Mutating an antibody Fv against a Rhodobacterales DUF1127 protein

The target was a DUF1127 domain-containing protein from Rhodobacterales, possibly just one domain of it: MATLTQTSPIAARPGRLNRITSDMRARFTRWQTYRRTFNELQALSGRELNDLGLSRSAIRSVALDAAYGHRD

The starting Fv had these heavy and light chains: VH: QVQLVESGGGSVQPGRSLRLSCEASGFTFSDYAMHWVRQPPGKGLEWVSSISYDGSTTAYADSVKGRFTISRDNARNSLYLQMNSLRLEDTAFYYCAKGGGPGQRYSDRIDYWGQGTLVTVSS VL: QSVLTQPPSASGTPGQRVTISCSGSSSNTGAFNVYWYQQLPGTAPKLLIYRNNRRASGVPDRFSGSRSGTSASLAISGLRSEDEADYYCAAADLSRGITLVFGTGTKVTVL

Co-folded model of the target and the binder:
Amino acid sequence: MATLTQTSPIAARPGRLNRITSDMRARFTRWQTYRRTFNELQALSGRELNDLGLSRSAIRSVALDAAYGHRD
Amino acid sequence: QVQLVESGGGSVQPGRSLRLSCEASGFTFSDYAMHWVRQPPGKGLEWVSSISYDGSTTAYADSVKGRFTISRDNARNSLYLQMNSLRLEDTAFYYCAKGGGPGQRYSDRIDYWGQGTLVTVSS
Amino acid sequence: QSVLTQPPSASGTPGQRVTISCSGSSSNTGAFNVYWYQQLPGTAPKLLIYRNNRRASGVPDRFSGSRSGTSASLAISGLRSEDEADYYCAAADLSRGITLVFGTGTKVTVL
Repeated sequence: MATLTQTSPIAARPGRLNRITSDMRARFTRWQTYRRTFNELQALSGRELNDLGLSRSAIRSVALDAAYGHRD
Repeated sequence: QVQLVESGGGSVQPGRSLRLSCEASGFTFSDYAMHWVRQPPGKGLEWVSSISYDGSTTAYADSVKGRFTISRDNARNSLYLQMNSLRLEDTAFYYCAKGGGPGQRYSDRIDYWGQGTLVTVSS
Repeated sequence: QSVLTQPPSASGTPGQRVTISCSGSSSNTGAFNVYWYQQLPGTAPKLLIYRNNRRASGVPDRFSGSRSGTSASLAISGLRSEDEADYYCAAADLSRGITLVFGTGTKVTVL
């Protein structure tokens, strides 16, 4: 479960600059999630991957899905 | 025969701390990843934390991240869970659980469970 | 937090076949092996099925598992009174790094 950060309702919407900065931070966070997930799965042994039910060739696809959501 | 014996449970007030221990026998403890899994009375299982065979990698559920710390002492065949800033929702039986496959840093398989120790957080 | 969805209960008479579904997502049951645990009343869980469809040591062959897409299923054929227990599926999950997730649990009642 994500930690719920309490945000007070605000009467005004964030400015344009705050939204751009938030979008850039979100994109970077997704990329970091992809890199971390890929590296963690790639470092696993063949036995570890087999126990997870994951082939080494599927690691990139799984890491992309984890970071960016399912891609049909 | 694999045995996992948890201890350290009890009743505490919110905001206090407890340290759970799990003594392992019947297998080469230092070869296996270990887990803590909890179960509120009358409710379902919830994964809490995992630790690799050598202690180098840990993972936590979001609900406990920053408050709980998993650790192990392979020389003593012991697994620990330090629980700080306890909340009412942390009330549960806490199970020590042995992962599968020797030498794995990550294991999603639980081969054996202890009998659990009860943690009650109440005012 | 991610959770695998199971029906809260299932029931049958002795000899019947009971199935329990486990519904996840592409970040867990869609990507990884599914495990099943049996918890008899008043006891700790024990491993029942591993790697989707393999029975743990000592588990009768009337227990079987399968996995397809993002869903998994546990089947109990020839239901017996001693099968009355809670059943949980579990899998790895990648939504926040590599973590472990359990199903909501299914109470099986033998009528």

The site was a mostly helical surface between target Thr33 and Ala66, mixing charged and hydrophobic side chains. All structures and binding effects here came from calculation, not experiment. Numbering runs sequentially along each chain, with antibody residues marked heavy or light. Each design was built on and compared with the best so far, the working design.

The first design was heavy p.Asp108Leu + light p.Phe32Tyr, in CDR-H3 and CDR-L1. The starting Fv had no reliable pose, so neither old residue had known contacts. The two came out about level in the prediction. The pose remained uncertain, and the starting Fv was kept.

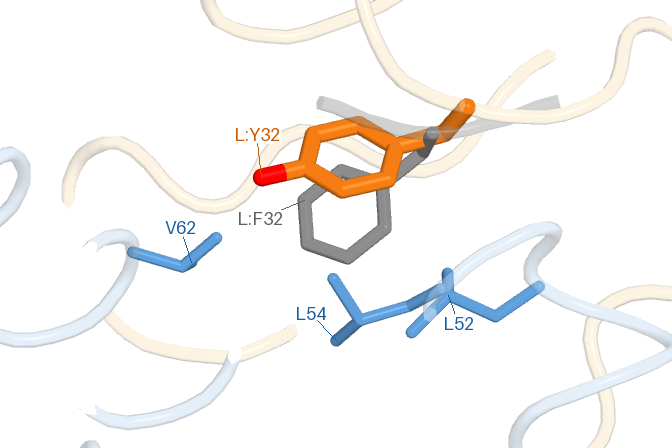
Light p.Phe32Tyr near target Leu52, Leu54 and Val62, with the old side chain gray, the new one orange and the target blue. Here and below, any dashes link polar atoms that lie close in one sampled model; the text counts only contacts that most of the models share.

Heavy p.Asp108Phe + light p.Ala31Val altered the same two loops, again with no contacts to go on. This came out ahead in the prediction and became the working design. A pose emerged, with heavy Phe108 against target Leu52 and light Val31 against target Val62. Greasy side chains presumably suited this patch better than an aspartate, which is costly to bury.

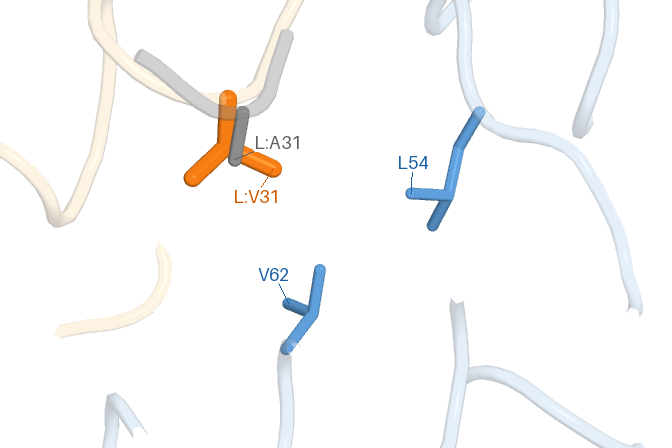
Light p.Ala31Val beside target Leu54 and Val62.

In CDR-L3, light p.Leu94Val + p.Ile98Gly shortened residues that had rested on target Thr37 and on target Glu40 and Leu41, respectively. The result was expected to be a weaker binder. It had no dependable pose, probably because too much hydrophobic surface had gone from the loop.

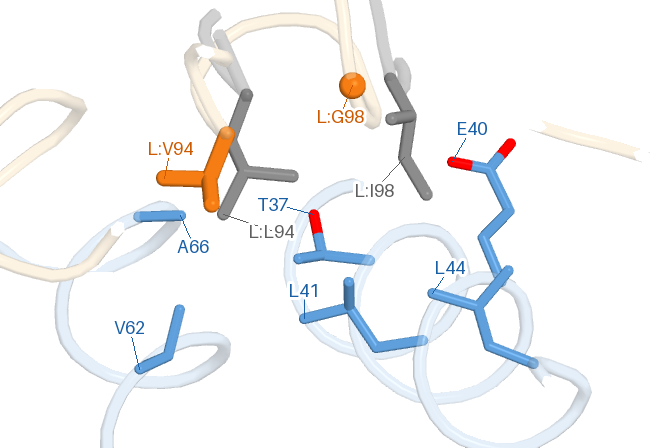
Light p.Leu94Val + p.Ile98Gly with target Thr37, Glu40 and Leu41.

Light p.Val31Phe + p.Gly97Ala enlarged the valine on target Val62 and a glycine that grazed target Glu40. The prediction hardly moved, and the working design stayed. Light Phe31 reached target Asp65 as well as Val62, and light Ser26 hydrogen-bonded to that aspartate, but light Ile98 lost target Leu41. The gains and loss may have cancelled.

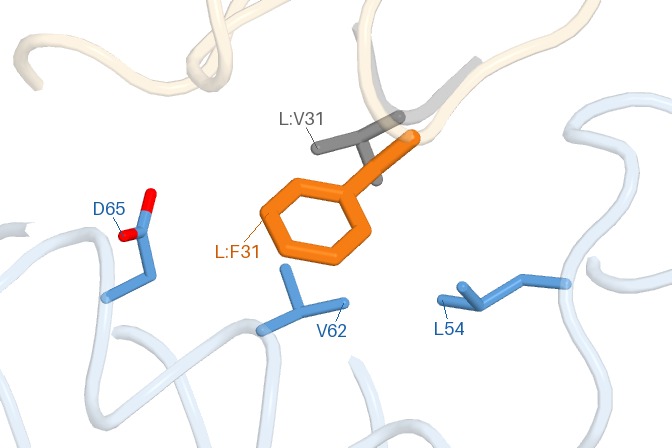
Light p.Val31Phe near target Leu54, Val62 and Asp65.

Next came heavy p.Tyr106Leu + light p.Phe32Tyr. The tyrosine had lain against target Leu44, its backbone hydrogen-bonded to target Glu48, while the phenylalanine had contacted target Leu52. This design fell far behind in the prediction. No clear pose survived, and with two contacts disturbed, either mutation could have been responsible.

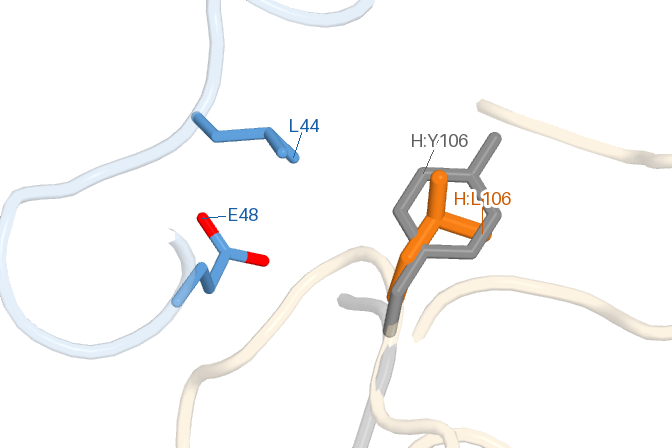
Heavy p.Tyr106Leu beside target Leu44 and Glu48.

Light p.Phe32Tyr + p.Tyr35Leu changed that same phenylalanine and a CDR-L1 tyrosine hydrogen-bonded to the backbone of target Asp51. Weaker binding was predicted, and the pose was again unresolved. Leucine could not make that bond, but all three designs with light Tyr32 had now lacked a pose, suggesting that its hydroxyl sat badly among the target's leucines.

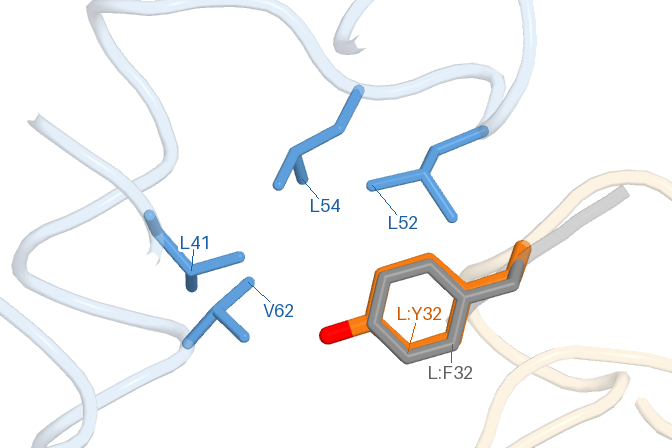
Light p.Phe32Tyr among target Leu41, Leu52, Leu54 and Val62.

Heavy p.Gly100Ala + p.Arg105Asp + p.Tyr106Ile were combined with light p.Ile98Lys. Heavy Gly100 had no lasting contact, while heavy Arg105 hydrogen-bonded to the backbone of target Ala43 and, through its own backbone, to target Glu48. Heavy Tyr106 and light Ile98 held the contacts already described. The combination was expected to be a much weaker binder and could not be placed reliably. An acid near target Glu48 and a lysine against target Leu41 were both plausible liabilities.

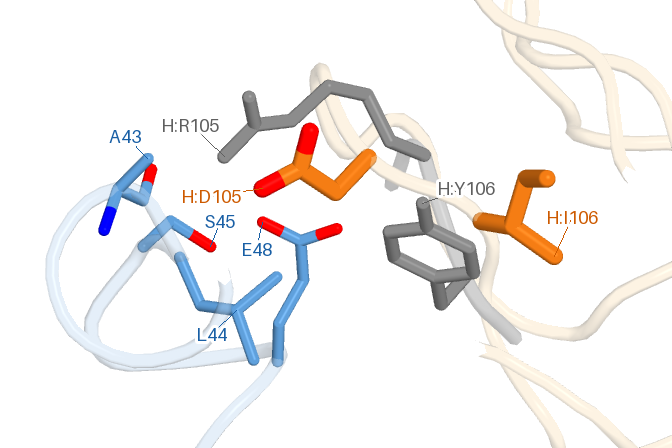
Heavy p.Arg105Asp + p.Tyr106Ile laid onto the earlier pose, with target Ala43, Leu44 and Glu48.

Heavy p.Phe108Leu + light p.Val31Ala trimmed the residues on target Leu52 and Val62. It finished about even in the prediction and was not adopted. Heavy Leu108 still covered target Leu52, while light Ala31 only brushed target Leu52, Gly53 and Leu54. Light Leu94 picked up target Val62, and light Arg51 hydrogen-bonded to target Asn50.

This was simply the starting Fv with heavy Leu108, so replacing that aspartate with a hydrophobe appeared sufficient for the earlier gain. It also differed from the first design only at light 32, implicating the tyrosine there.

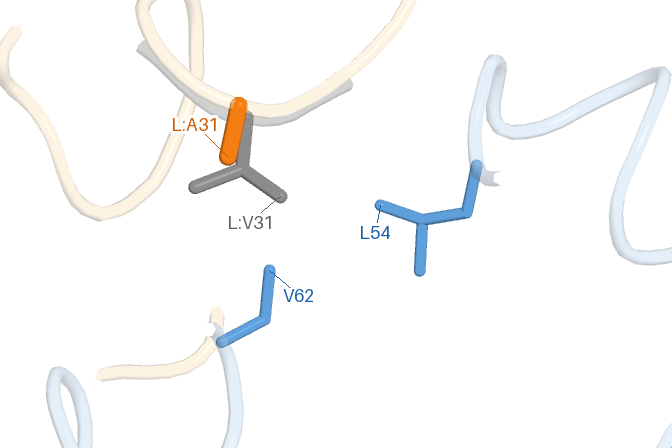
Light p.Val31Ala beside target Leu54 and Val62.

Light p.Phe32Leu + p.Tyr35Lys replaced the ring on target Leu52 and the tyrosine bonded to the target Asp51 backbone. The pair came out ahead in the prediction and was carried forward. Light Leu32 met both target Leu52 and Leu54, whereas light Lys35 found no regular partner. Light Leu94 gained a backbone hydrogen bond to target Thr37, although light Val31 slipped off target Val62 and heavy framework Lys65 approached the like-charged target Arg36. A better leucine fit was a plausible, unisolated explanation.

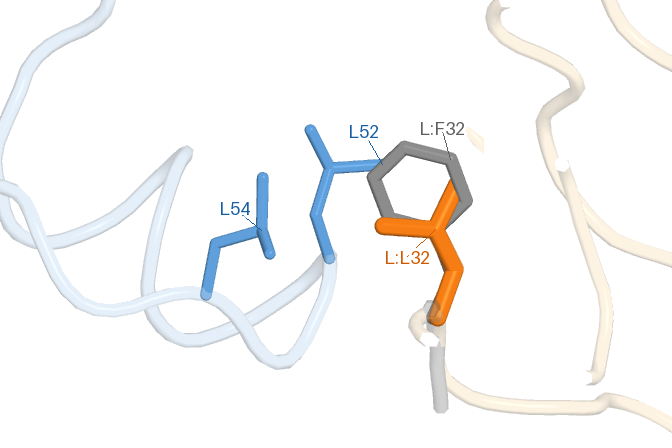
Light p.Phe32Leu with target Leu52 and Leu54.

Heavy p.Arg105Tyr was joined to light p.Ser95Thr + p.Arg96Met + p.Gly97Glu. The heavy arginine had a backbone hydrogen bond to target Glu48, and the three light residues skimmed target Thr33, Arg36, Thr37, Glu40 and Ala66 between them. This one came out behind in the prediction. Heavy Tyr105 kept the bond and the light contacts remained glancing. Heavy Lys65 left target Arg36, but light Leu94 lost its bond to target Thr37. That loss, or shedding two arginines and adding an acid near an acidic surface, may have mattered.

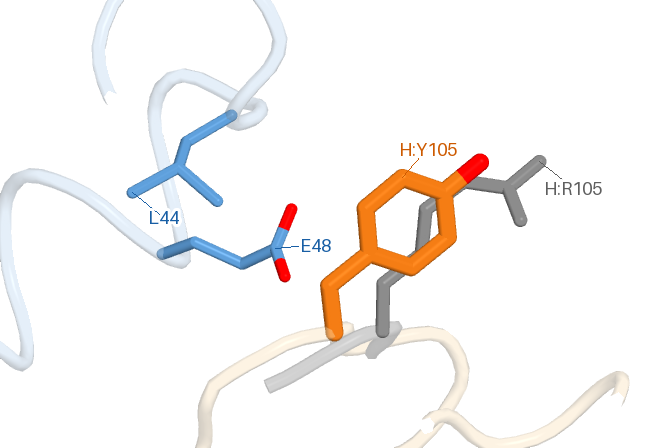
Heavy p.Arg105Tyr near target Leu44 and Glu48.

Heavy p.Thr57Gln + light p.Ile98Val changed a CDR-H2 residue with no persistent contact and the isoleucine on target Glu40 and Leu41, whose backbone also bonded to that glutamate. This was expected to be a stronger binder and became the working design. Light Val98 preserved those interactions and heavy Gln57 added none, so the contacts left the gain unexplained.

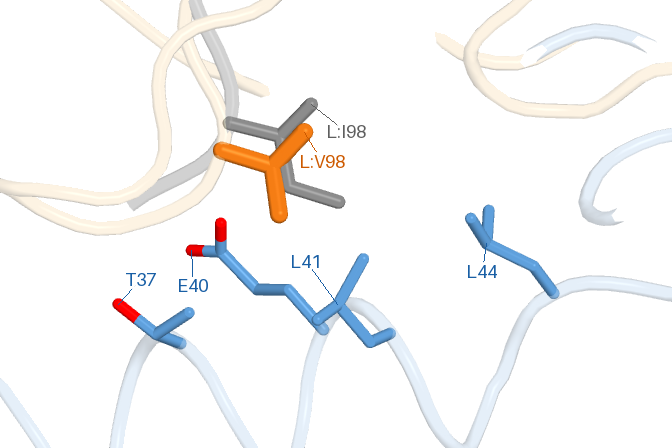
Light p.Ile98Val with target Thr37, Glu40, Leu41 and Leu44.

Heavy p.Tyr106Phe + p.Arg109Thr came with light p.Leu94Phe + p.Val98His. The heavy residues had engaged target Leu44 and Glu48 and salt-bridged target Asp51. The light pair had covered target Thr37, Glu40, Leu41 and Val62. The prediction put this design far behind, without a trustworthy pose. Losing the salt bridge and crowding two rings into CDR-L3 could each have contributed.

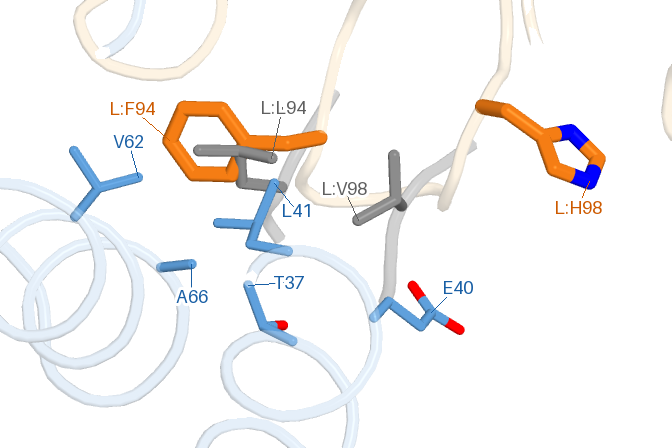
Light p.Leu94Phe + p.Val98His with target Thr37, Glu40, Leu41 and Val62.

Light p.Val31Glu + p.Ala92Leu altered two residues that just reached target Leu52, the valine also brushing target Gly53. A much weaker binder was predicted. Light Leu92 did settle against target Leu52, but light Glu31 lay close to target Asp65. Repulsion seemed the likelier culprit, since alanine, valine and phenylalanine had all been tolerated at light 31, though crowding by the leucine remained possible.

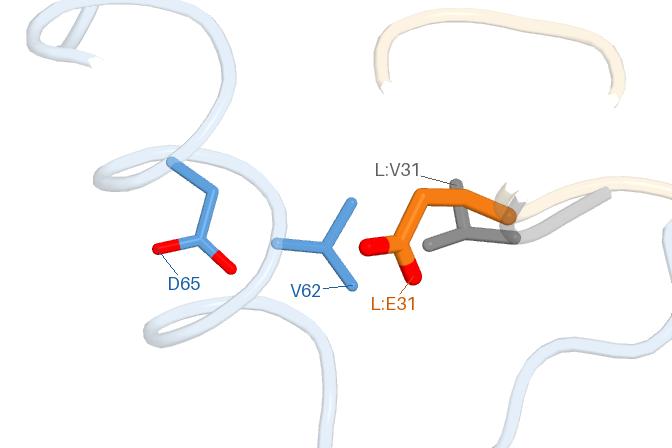
Light p.Val31Glu near target Val62 and Asp65.

Heavy p.Tyr106Val + p.Ser107Phe replaced the tyrosine at target Leu44 and Glu48 and a neighbor with no stable contact. Predicted binding was essentially unchanged, and the working design stood. Heavy Val106 only grazed the tyrosine's partners, while heavy Phe107 lay across target Glu48 and Asp51, perhaps compensating. The tyrosine was evidently not indispensable.

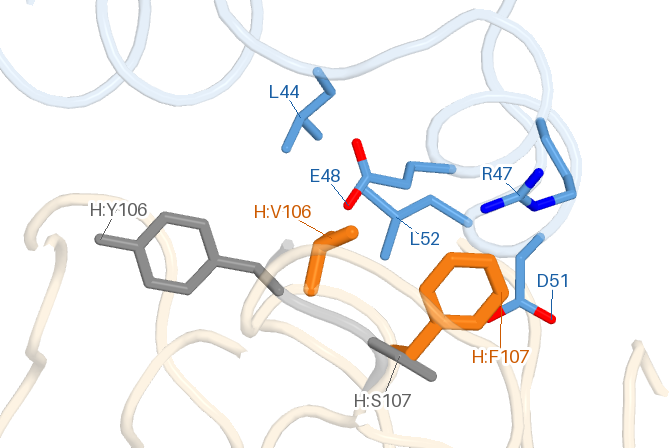
Heavy p.Tyr106Val + p.Ser107Phe with target Leu44, Glu48 and Asp51.

Heavy p.Gln104Glu + p.Tyr106Val + p.Ser107Arg, with light p.Ala56Pro, revisited those two positions. It also changed a glutamine resting on target Glu48 and a CDR-L2 alanine with no regular contact. The design came out ahead in the prediction and was adopted.

Heavy Arg107 made a salt bridge and a backbone hydrogen bond to target Glu48, heavy Val106 lay on target Glu48 and Asp51, and heavy Glu104 brushed target Arg47. Light Pro56 found no partner. Heavy Phe108 gained target Leu44 and light Lys35 now salt-bridged target Asp51, while heavy Pro102 and Arg105 lost backbone bonds to target Arg47 and Glu48. Better charge pairing probably helped, though no single mutation could be credited.

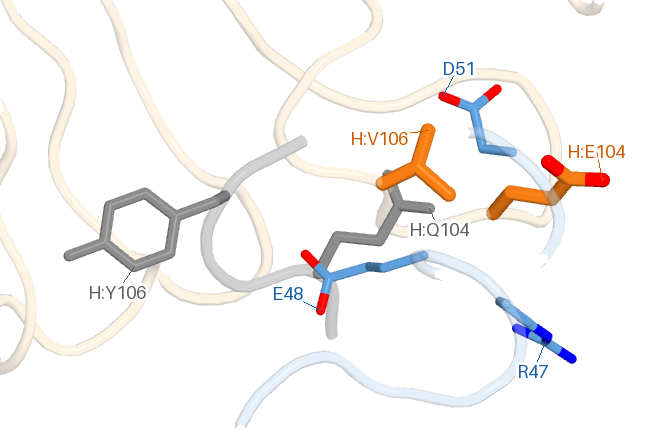
Heavy p.Tyr106Val + p.Gln104Glu near target Arg47, Glu48 and Asp51, with the old binder laid onto the new pose.

Light p.Lys35Tyr + p.Arg51Glu exchanged the lysine bridging to target Asp51 and a CDR-L2 arginine lying against it. The outcome was expected to be a far weaker binder. Light Tyr35 hydrogen-bonded to the aspartate and its backbone, but light Glu51 brought a like charge alongside, and heavy Arg109 lost its salt bridge too. The target acid had apparently traded a positive surrounding for a repulsive one.

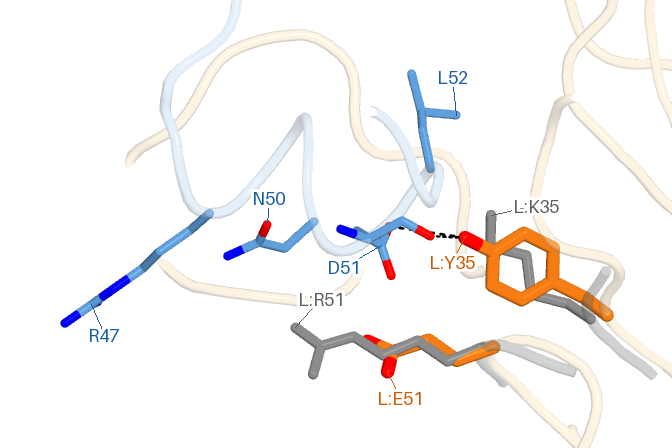
Light p.Arg51Glu + p.Lys35Tyr around target Asn50, Asp51 and Leu52.

Light p.Ser95Ala + p.Val98Leu changed a serine skimming target Thr33 and Ala66 and the valine on target Glu40 and Leu41. It came out behind in the prediction. Light Leu98 kept the valine's contacts and light Ala95 grazed only target Thr33. However, light Leu94 lost target Val62 and its bond to target Thr37, and heavy Phe108 lost target Leu44. The larger side chain may have nudged the interface out of register.

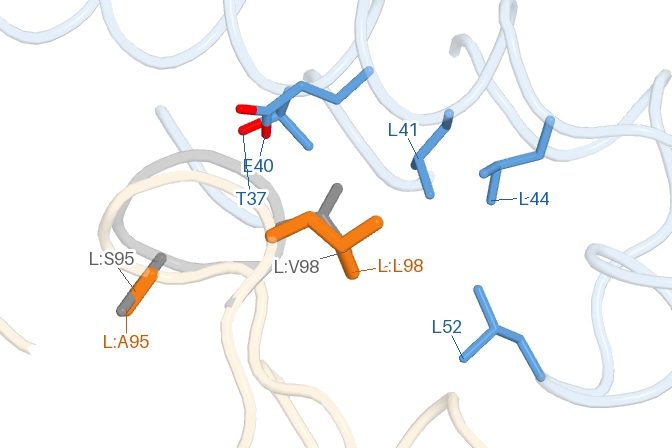
Light p.Val98Leu + p.Ser95Ala with target Thr37, Glu40, Leu41 and Leu44.

The best design overall was therefore the one that introduced heavy Arg107: VH: QVQLVESGGGSVQPGRSLRLSCEASGFTFSDYAMHWVRQPPGKGLEWVSSISYDGSQTAYADSVKGRFTISRDNARNSLYLQMNSLRLEDTAFYYCAKGGGPGERVRFRIDYWGQGTLVTVSS VL: QSVLTQPPSASGTPGQRVTISCSGSSSNTGVLNVKWYQQLPGTAPKLLIYRNNRRPSGVPDRFSGSRSGTSASLAISGLRSEDEADYYCAAADLSRGVTLVFGTGTKVTVL

It carried heavy p.Thr57Gln + p.Gln104Glu + p.Tyr106Val + p.Ser107Arg + p.Asp108Phe and light p.Ala31Val + p.Phe32Leu + p.Tyr35Lys + p.Ala56Pro + p.Ile98Val. It was expected to be a far stronger binder than the start, although its modelled interface was only moderately certain.

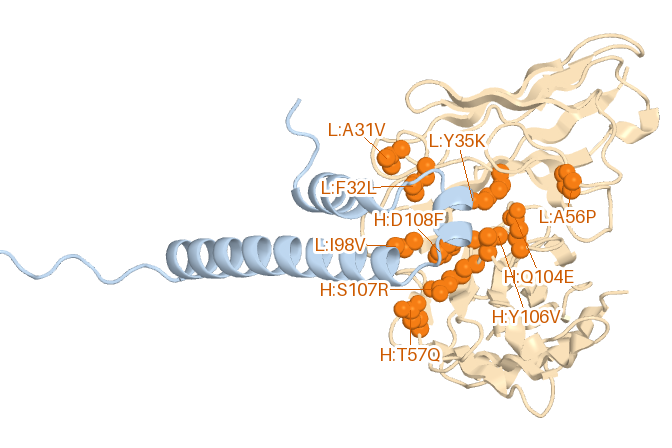
The whole final complex, with the target pale blue, the binder pale orange and the side chains that differ from the start as orange spheres.

The predictions favored hydrophobic cover for the target's leucines and valine, with positive charge around its acids. That meant phenylalanine or leucine at heavy 108 over target Leu52, leucine at light 32 on target Leu54, and an uncharged residue at light 31 near target Val62. Light Asn33 hydrogen-bonded to the target backbone at Asp51 and Leu52 but was never varied. In CDR-L3, they favored leucine at light 94 and a compact, branched valine at light 98, covering target Leu41 while their backbones bonded to target Thr37 and Glu40. Target Glu48 was paired with heavy Arg107, and target Asp51 with heavy Arg109 and light Lys35, with light Arg51 alongside.

They disfavored aspartate at heavy 108 and tyrosine at light 32. On the evidence of combined mutations only, they also argued against acids at light 31 or 51, removing the basic residues around target Asp51, and stripping down, charging or enlarging the side chains at light 94 and 98.